# Nanobody variants against a fish translationally-controlled tumor protein

The target was the translationally-controlled tumor protein homolog of Labeo rohita.

Target sequence: MIIYKDIITGDEMFSDIYKIKESENGMMIEVEGKMISRAEGEIDDALIGGNASAEVQDEGCESTTVSGVDIVLNHKLQETSYDKKSYTAYIKDYMKAVKAKLQEVAPDRVDPFMANAPAEVKKILGNIKNFQFFTGESMNPDGMIGLLDFREDGVTPYMLFFKDGLEIEKC

Starting nanobody, numbered sequentially along the chain: EVQLVESGGGVVQPGGSLRLSCAASGFTFGDYLMYWYRQAAGIERELIASITGKSKPLYVKSVKGRFTISRDNSENTMYLQMNSLRAEDTGLYYCAKGRKNGEVRLPPRERIPDYWGQGTLVTVSS

The predicted pose of the binder on its target:
């Protein structure tokens, strides 16, 4: 299993259990999810590797279910909100933080990131009203914001993340 | 020993305001990310707001625009100003100590803070 983590906070944002596509310029990762319902506290079998012999006890929470995007539920992403002004302020700080991390761990990515990220930001701002916004489980103000939108069918969710803001961990 | 003591809870009408305080001791307060959580009866604690040592805040959607988190590092105190309170804001409010600012990948992964206060009760009723 491959885990995609926020390079700033270490939060797990998603894994390789989803359909993943990169943008043509390599700046964004698009992760397709699905709408699900499950008992509150239930863990997706894909996250635990499907080991059934040491089963978690039945939750017993028959009266409570949660519904939402599997990516959000599986990785305990926390919804927040932004408008054009607040996202513009956030993204300036975020790009500086990503640049600083790239200088340490992937210096060859610094120039492409700084050259190409503004165009992606412009696209995001032009579509800002259609996104829902999610921070990592730790709710660290310095971390990345995942952007949620829906396909033209209105029911298939997908999330966008800056690729250079992620690092992988093989489990 | 890390200690966190919440105060300022009480009973308030819908639309009212309260200001919560969290007094901290036993660590270098300004170096740490700090949180407010709340817990309604029969529900797991939910994280509602965070603040860095340099006073950069983040809020969950349900409270953004109504609640303001702040801190005074010289007094080792964090605050939560709650405005436009609703019945669903009723619950026990906890402050919690997070990771040190700028730290990444602390082992073990810290999904839930290790240090909590005892909580202060907020009741919003008409």
């Amino acid at each position: 299993m491959i885990i995609y983590k926020d390079i700033i906070t270490g939060d797990e944002m998603f894994s390789d259990i989803y359909k993943i596509k990169e943008s043509e310029n390599g700046m964004m990762i698009e992760v397709e999810g699905k709408m699900i319902s499950r008992a509150e506290g239930e863990i997706d079998d894909a996250l635990i590797g499907g080991n059934a012999s040491a089963e978690v006890q039945d939750e017993g929470c028959e009266s409570t279910t949660v519904s939402g995007v599997d990516i959000v539920l599986n990785h305990k992403l926390q919804e927040t909100s932004y408008d054009k002004k607040s996202y513009t302020a956030y993204i300036k700080d975020y790009m500086k933080a990503v640049k600083a991390k790239l200088q340490e761990v992937a210096p060859d990515r610094v120039d492409p990131f700084m050259a190409n990220a503004p165009a992606e930001v412009k696209k995001i701002l032009g579509n800002i009203k259609n996104f829902q916004f999610f921070t990592g489980e730790s709710m660290n103000p310095d971390g990345m914001i995942g952007l949620l939108d829906f396909r033209e069918d209105g029911v298939t969710p997908y999330m966008l993340f800056f690729k250079d803001g992620l690092e992988i961990e093989k489990c | 020993e890390v200690q966190l003591v919440e105060s300022g809870g009480g009973v308030v009408q819908p639309g009212g305001s309260l200001r919560l305080s969290c007094a901290a001791s036993g660590f270098t307060f300004g170096d740490y990310l700090m949180y407010w959580y709340r817990q309604a009866a029969g529900i797991e604690r939910e994280l509602i707001a965070s603040i860095t040592g340099k006073s950069k805040p983040l809020y969950v959607k349900s409270v953004k625009g109504r609640f303001t988190i702040s801190r005074d590092n010289s007094e080792n105190t964090m605050y939560l100003q709650m405005n436009s309170l609703r019945a669903e804001d009723t619950g026990l409010y906890y402050c919690a100590k997070g990771r040190k600012n700028g730290e990444v990948r602390l082992p073990p992964r810290e999904r839930i803070p290790d240090y909590w206060g005892q909580g202060t009760l907020v009741t919003v009723s008409s």

All structures and binding effects described here were computed, and none was measured.

## CDR2 and CDR3 near the target's loops

The first mutant was P57A/N101D. The nanobody's Pro57, in CDR2, only grazed target Pro141, while Asn101, in CDR3, had no lasting contact with the target. The mutant was a better predicted binder and became the parent, the design on which further mutations were made. Ala57 still only grazed Pro141 and Asp101 stayed out of contact, so the contacts did not explain the gain, and neither mutation could be credited alone.

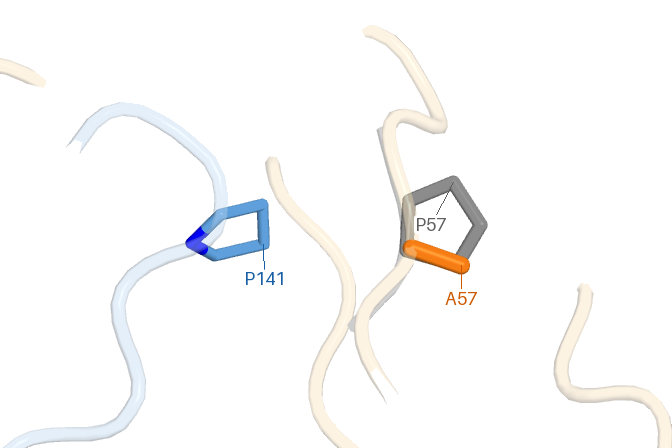
P57A beside target Pro141, with the old side chain in gray, the new one in orange and the target in blue. Each close-up shows one of several predicted models, with close polar atoms joined by dashes; the text counts only contacts that most of the models share.

S50L/T52V replaced two small polar residues in CDR2. Ser50 hydrogen-bonded to the backbone of target Met139, and both it and Thr52 rested against target Pro141. Predicted binding was far weaker, and the parent stayed. The mutant could not be placed reliably on the target, leaving no contacts to interpret. Leucine cannot make serine's side-chain hydrogen bond and needs more room, but either mutation could have been responsible.

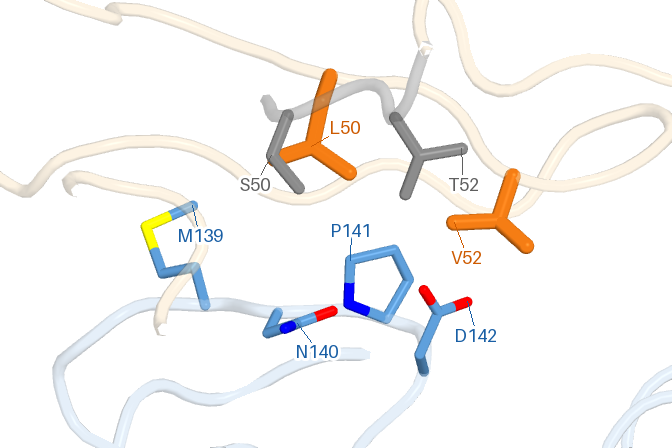
S50L/T52V with target Met139, Asn140, Pro141 and Asp142.

In CDR3, V104K put a charge on a position that lightly brushed the target's Ile7 to Gly10 loop and Lys101. Predicted binding was essentially unchanged, and the mutation was not kept. Lys104 formed a salt bridge with target Glu167, hydrogen-bonded to the backbone of Ile7 and lay against Ile7 and Gly10. The cost of taking a flexible, charged side chain out of water may have offset these gains.

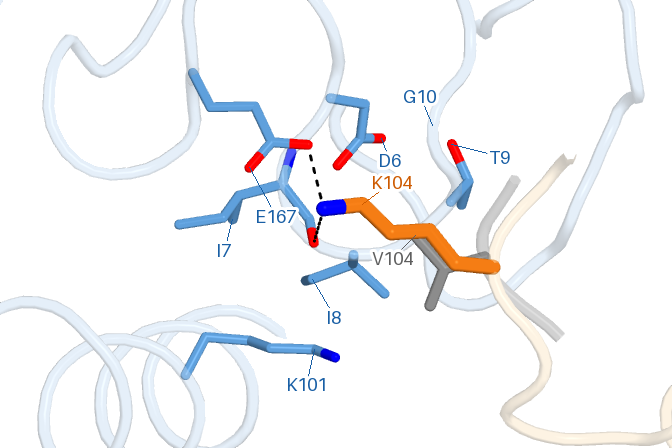
V104K among target Asp6 to Gly10, Lys101 and Glu167.

## Binder positions 59 and 111

Y59S removed an aromatic ring from the end of CDR2, where Tyr59 used its backbone to hydrogen-bond to target Thr80. The change was predicted to strengthen binding, and this mutant became the parent. Ser59 kept the same bond, which needs no particular side chain, and the nanobody's Arg99 settled against target Thr9. The local contacts gave no clear reason for the improvement.

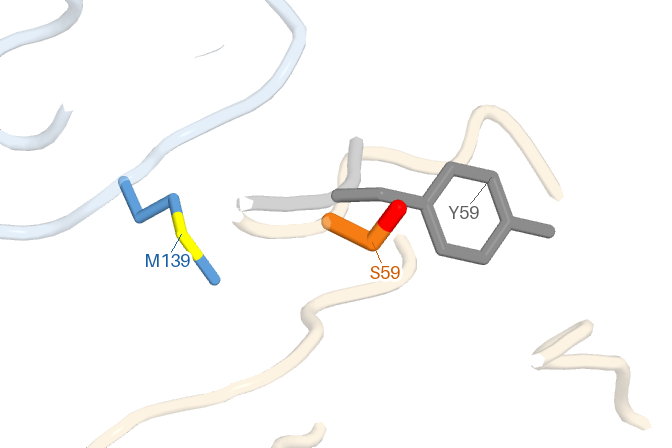
Y59S shown with target Met139.

S59Y/R111K restored that tyrosine at the Thr80 contact and also replaced CDR3's Arg111, which formed a salt bridge with target Glu137. This pair was inferior by the score and was dropped. Tyr59 retained the backbone bond, while Lys111 lay against target Glu137 and the like-charged Lys76, without the salt bridge. The nanobody's Arg99 also lost its hold on target Thr9. Undoing the favorable Y59S could have accounted for the decline, so the result said little about lysine itself.

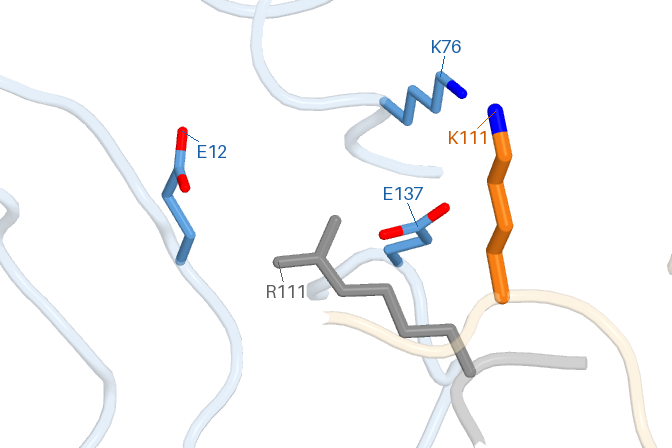
R111K near target Glu12, Lys76 and Glu137.

## Facing the target's Ile8 and Met139 loops

V104K was tried again on the Ser59 parent, in which Val104 sat against target Ile8. The mutant was about level by the score, so valine stayed. Lys104 touched target Ile8 and Gly10 and again paired with Glu167. An exposed salt bridge competes with water, which may be why it brought no net benefit.

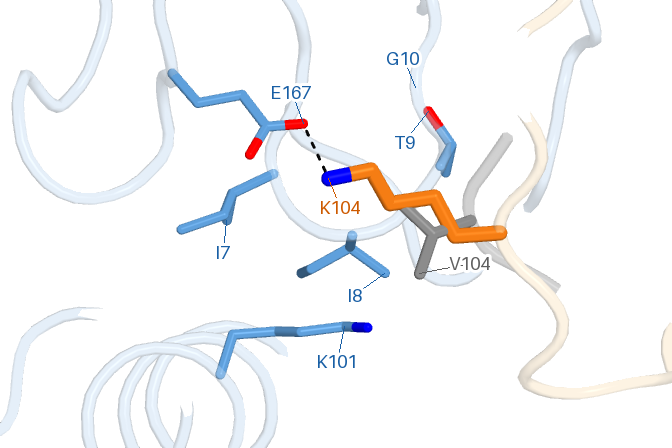
V104K with target Ile7 to Gly10, Lys101 and Glu167.

S50M lengthened the CDR2 serine that hydrogen-bonded to the backbone of target Met139 and fitted against Met139 and Pro141. The result was a far poorer predicted binder, which was discarded. Met50 touched target Met139, Asn140 and Pro141, but the hydrogen bond was gone, as was the salt bridge from the nanobody's Lys56 to target Asp93. Together with S50L/T52V, this suggested a tight site where a bulky side chain both forfeits a polar bond and disturbs its neighbors.

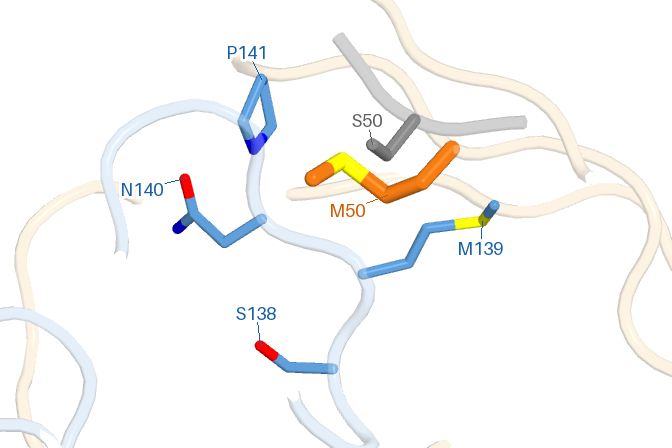
S50M alongside target Ser138 to Pro141.

A57L enlarged a CDR2 residue that made only glancing contact with target Pro141. Predicted binding was reduced, and alanine was retained. Leu57 made no more of that contact, while the nanobody's Leu33 and Ser50 lost their packing against target Asn140 and Pro141, respectively. The extra bulk may have shifted how the binder sat on this loop.

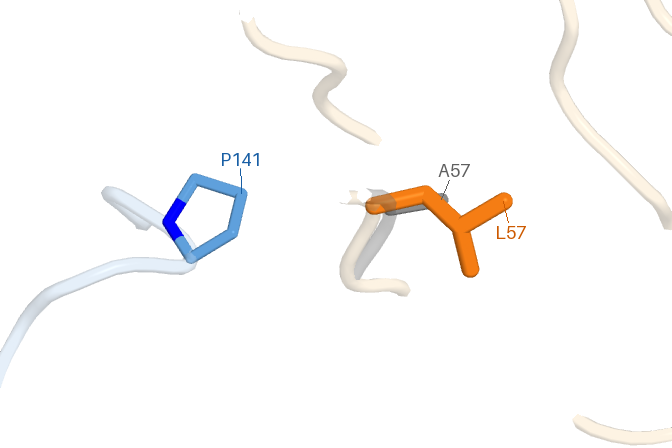
A57L next to target Pro141.

V104P introduced a rigid ring where the CDR3 valine leaned on target Ile8. It left predicted binding about the same and was not adopted. Pro104 rested on target Thr9 instead, and some contacts elsewhere were exchanged for others. Tolerance of both lysine and proline suggested that little depended on this side chain.

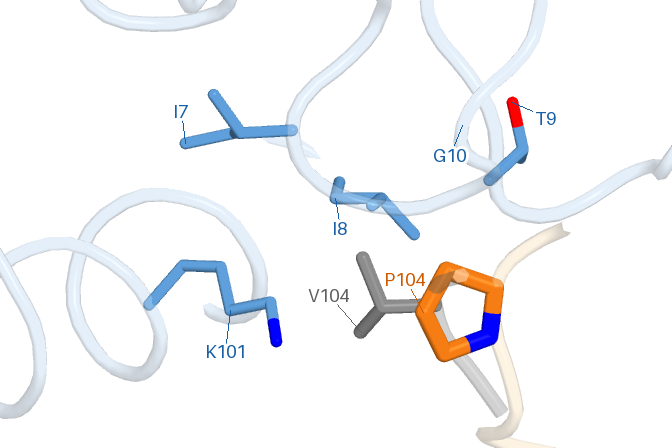
V104P with target Ile7 to Gly10 and Lys101.

## Around target Ser138, Pro141 and Asp142

The nanobody's Lys56 formed salt bridges with target Asp93 and Asp142 and lay against Pro141; K56L made this CDR2 position hydrophobic. The mutation was predicted to weaken binding, and the parent stood. Leu56 touched Pro141 and Asp142 but could pair with neither aspartate. Leaving those acidic side chains without a polar partner was the likely cost.

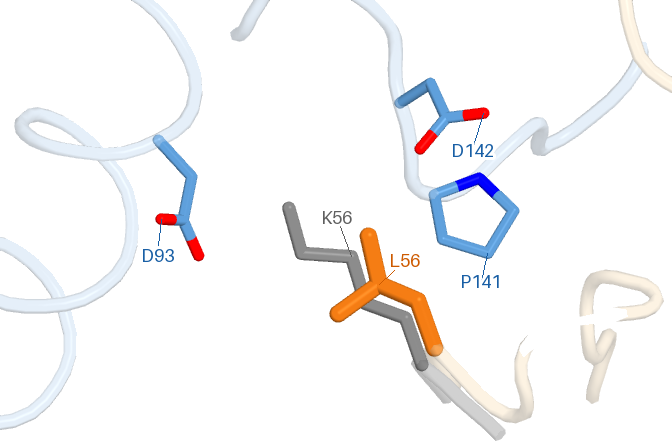
K56L with target Asp93, Pro141 and Asp142.

Y35L/V104W changed CDR1's Tyr35, which hydrogen-bonded to the backbone of target Ser138, along with Val104 on target Ile8. This mutant was a poorer predicted binder and was set aside. Leu35 scarcely reached Ser138, whereas Trp104 spread across target Ile8, Thr9 and Asn140. The lost tyrosine hydrogen bond was a plausible cause, although neither mutation was tested alone and the large tryptophan may have contributed.

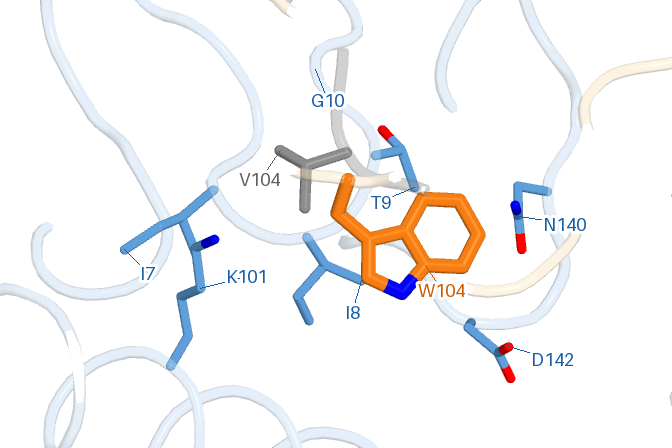
V104W among target Ile7 to Gly10, Lys101, Asn140 and Asp142.

In L58K/V104T, another substitution at the Ile8 contact accompanied a change to CDR2's Leu58, which nestled among target Thr80, Thr135, Met139 and Pro141. Predicted binding was greatly reduced, and neither mutation was kept. Lys58 touched the same residues and added a hydrogen bond to target Tyr82, while Thr104 lay on target Ile8 and Thr9. Burying a charge in a largely nonpolar hollow probably cost more than the new bond repaid, though the pair did not isolate that effect.

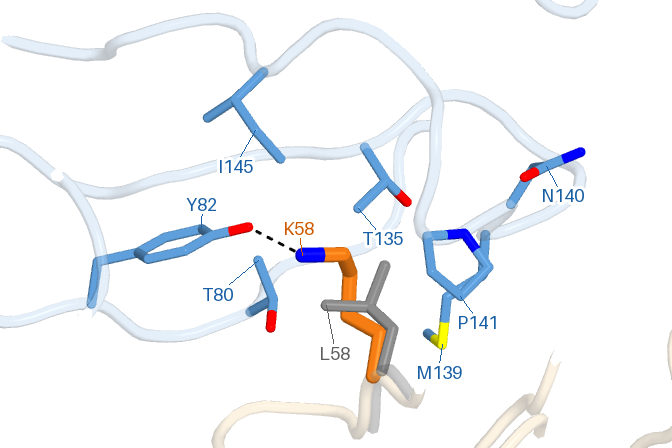
L58K with target residues including Thr80, Tyr82, Thr135, Met139 and Pro141.

L58G removed the side chain from that same hollow altogether. The mutant was far inferior by the score, so leucine stayed. Gly58 made only faint contact with target Met139 and Pro141, and the nanobody's Val60 came away from Met139. This single mutation pointed to a need for hydrophobic filling at position 58, although glycine may also have loosened the backbone.

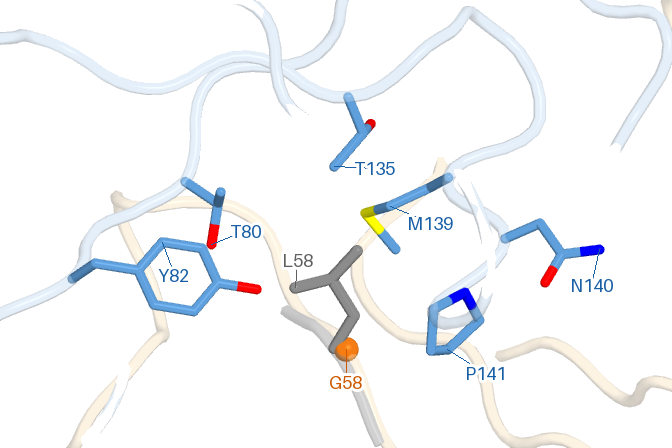
L58G with target Thr80, Tyr82, Thr135 and Met139 to Pro141.

K56N/V104P replaced the lysine that bridged target Asp93 and Asp142, together with the valine on target Ile8. Predicted binding was roughly unchanged, and the parent was retained. Asn56 stayed against target Pro141 and hydrogen-bonded to its backbone and to Asp142, while Pro104 moved onto target Thr9. Since V104P alone had been neutral, asparagine appeared to stand in adequately for lysine. The contrast with leucine suggested that position 56 needed polar bonding more than a positive charge.

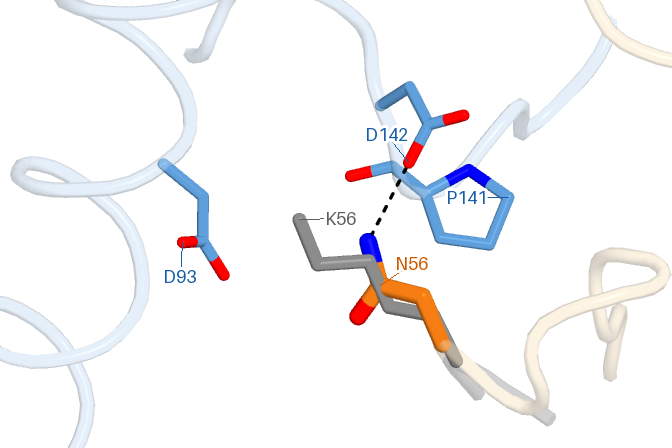
K56N with target Asp93, Pro141 and Asp142.

## CDR3 and binder positions 52 and 53

R111K was next made on its own, with Ser59 in place, exchanging the CDR3 arginine that paired with target Glu137. Predicted binding was stronger, and the mutant became the parent. Lys111 had no persistent contact with the target. The nanobody's Tyr35 gained packing against target Ser138, but Ser50 and Leu58 lost some of theirs, so the contacts did not account for the gain. The result did imply that Tyr59 had been the liability in S59Y/R111K.

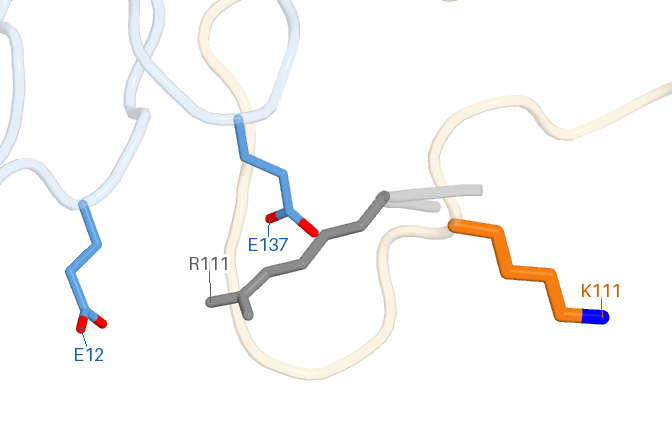
R111K near target Glu12 and Glu137.

On this parent, V104K replaced a valine that now rested on target Thr9. The mutant was a comparable predicted binder and was not carried forward. Lys104 reached target Glu167 and the Ile7 backbone and ran along Ile8 to Gly10, but it also approached the positive charge of target Lys101. That repulsion, and the loss of a backbone hydrogen bond between the nanobody's Arg105 and target Thr9, may have cancelled the gains.

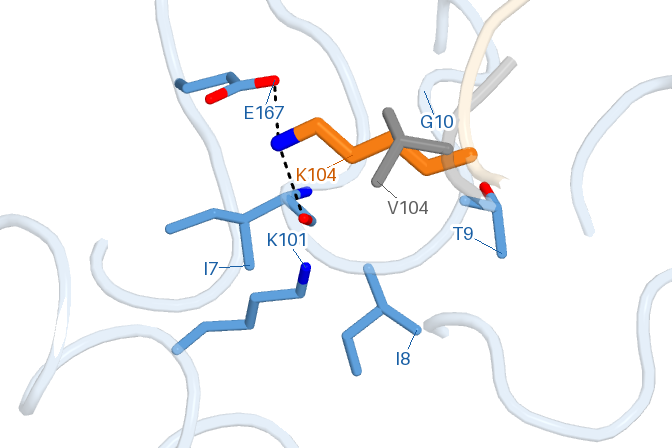
V104K beside target Ile7 to Gly10, Lys101 and Glu167.

T52S/V104P trimmed a methyl group from the CDR2 threonine on target Pro141 and replaced the valine on target Thr9. The pair made no real difference to predicted binding, and the parent stayed. Ser52 only skimmed Pro141, while Pro104 kept the Thr9 contact. The threonine's methyl group seemed to contribute little, unless the two mutations offset each other.

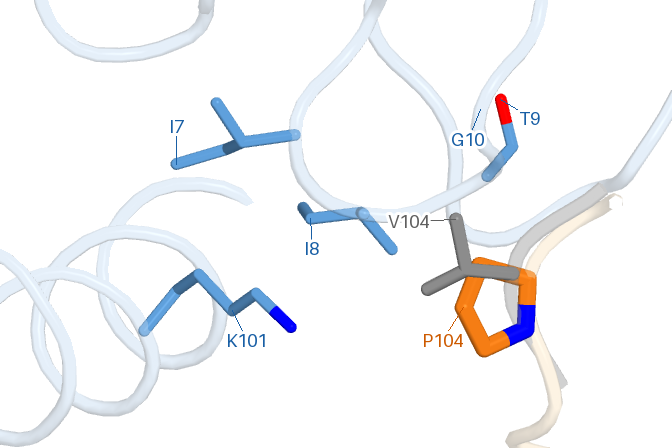
V104P near target Ile7 to Gly10 and Lys101.

G53S added a side chain to a CDR2 glycine that had no stable contact with the target. Predicted binding was weaker, and glycine was kept. Ser53 did not engage the target either, so direct contacts offered no explanation. Glycine can adopt backbone angles that other residues find costly, and the loop may have relied on that freedom.

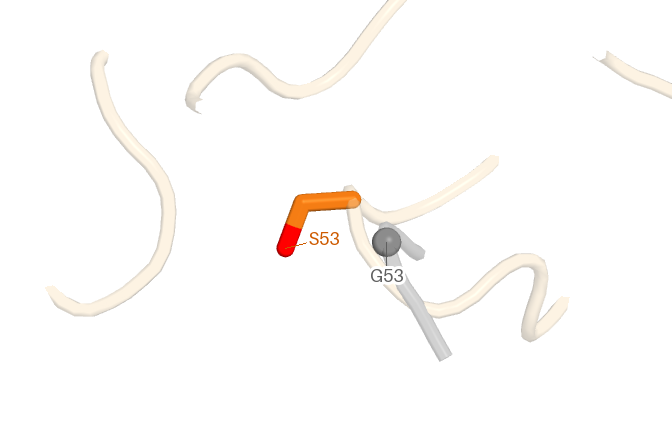
G53S in the nanobody, with no target residue close enough to be drawn.

## The interface as a whole

The highest-ranked variant was P57A/Y59S/N101D/R111K, a far better predicted binder than the starting nanobody.

Final sequence: EVQLVESGGGVVQPGGSLRLSCAASGFTFGDYLMYWYRQAAGIERELIASITGKSKALSVKSVKGRFTISRDNSENTMYLQMNSLRAEDTGLYYCAKGRKDGEVRLPPREKIPDYWGQGTLVTVSS

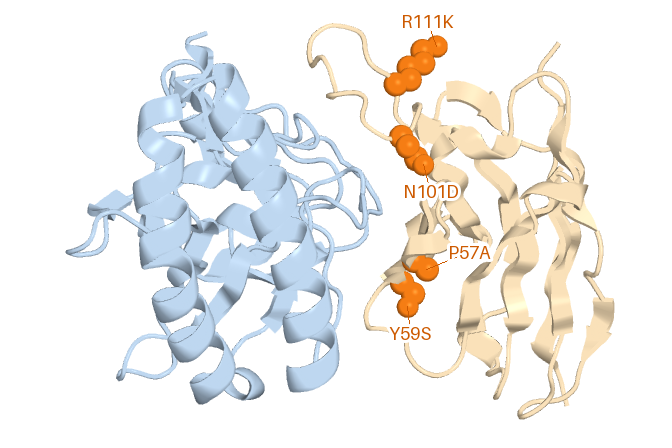
The whole final complex, with the target in pale blue, the binder in pale orange and the side chains that differ from the start as orange spheres.

The predictions favored a binder fitted closely around the target's Ser138 to Asp142 loop. The clearest preferences were for a small hydrogen-bonding serine at binder position 50 and a hydrophobic leucine at 58. Position 56 was best served by a polar partner for target Asp142, either lysine or asparagine. Tyrosine at 35 probably helped by reaching the target's Ser138 backbone, though that evidence came from a double mutant.

Other modelled contacts surrounded this core but were never tested by mutation. The nanobody's Leu47 and Val60 lay against target Met139, its Lys61 and Lys64 held target Glu79 to Ser81, and its Arg105 paired with target Asp11 and Glu137.

Where the binder's side chains made little direct contact, the predictions favored glycine at 53, alanine over leucine at 57, serine over tyrosine at 59 and lysine over arginine at 111. Position 104 accepted valine, lysine or proline, and extra contacts there brought no predicted benefit. The changes to avoid were bulk at 50, a hydrophobic residue at 56, and an empty space or, most likely, a buried charge at 58.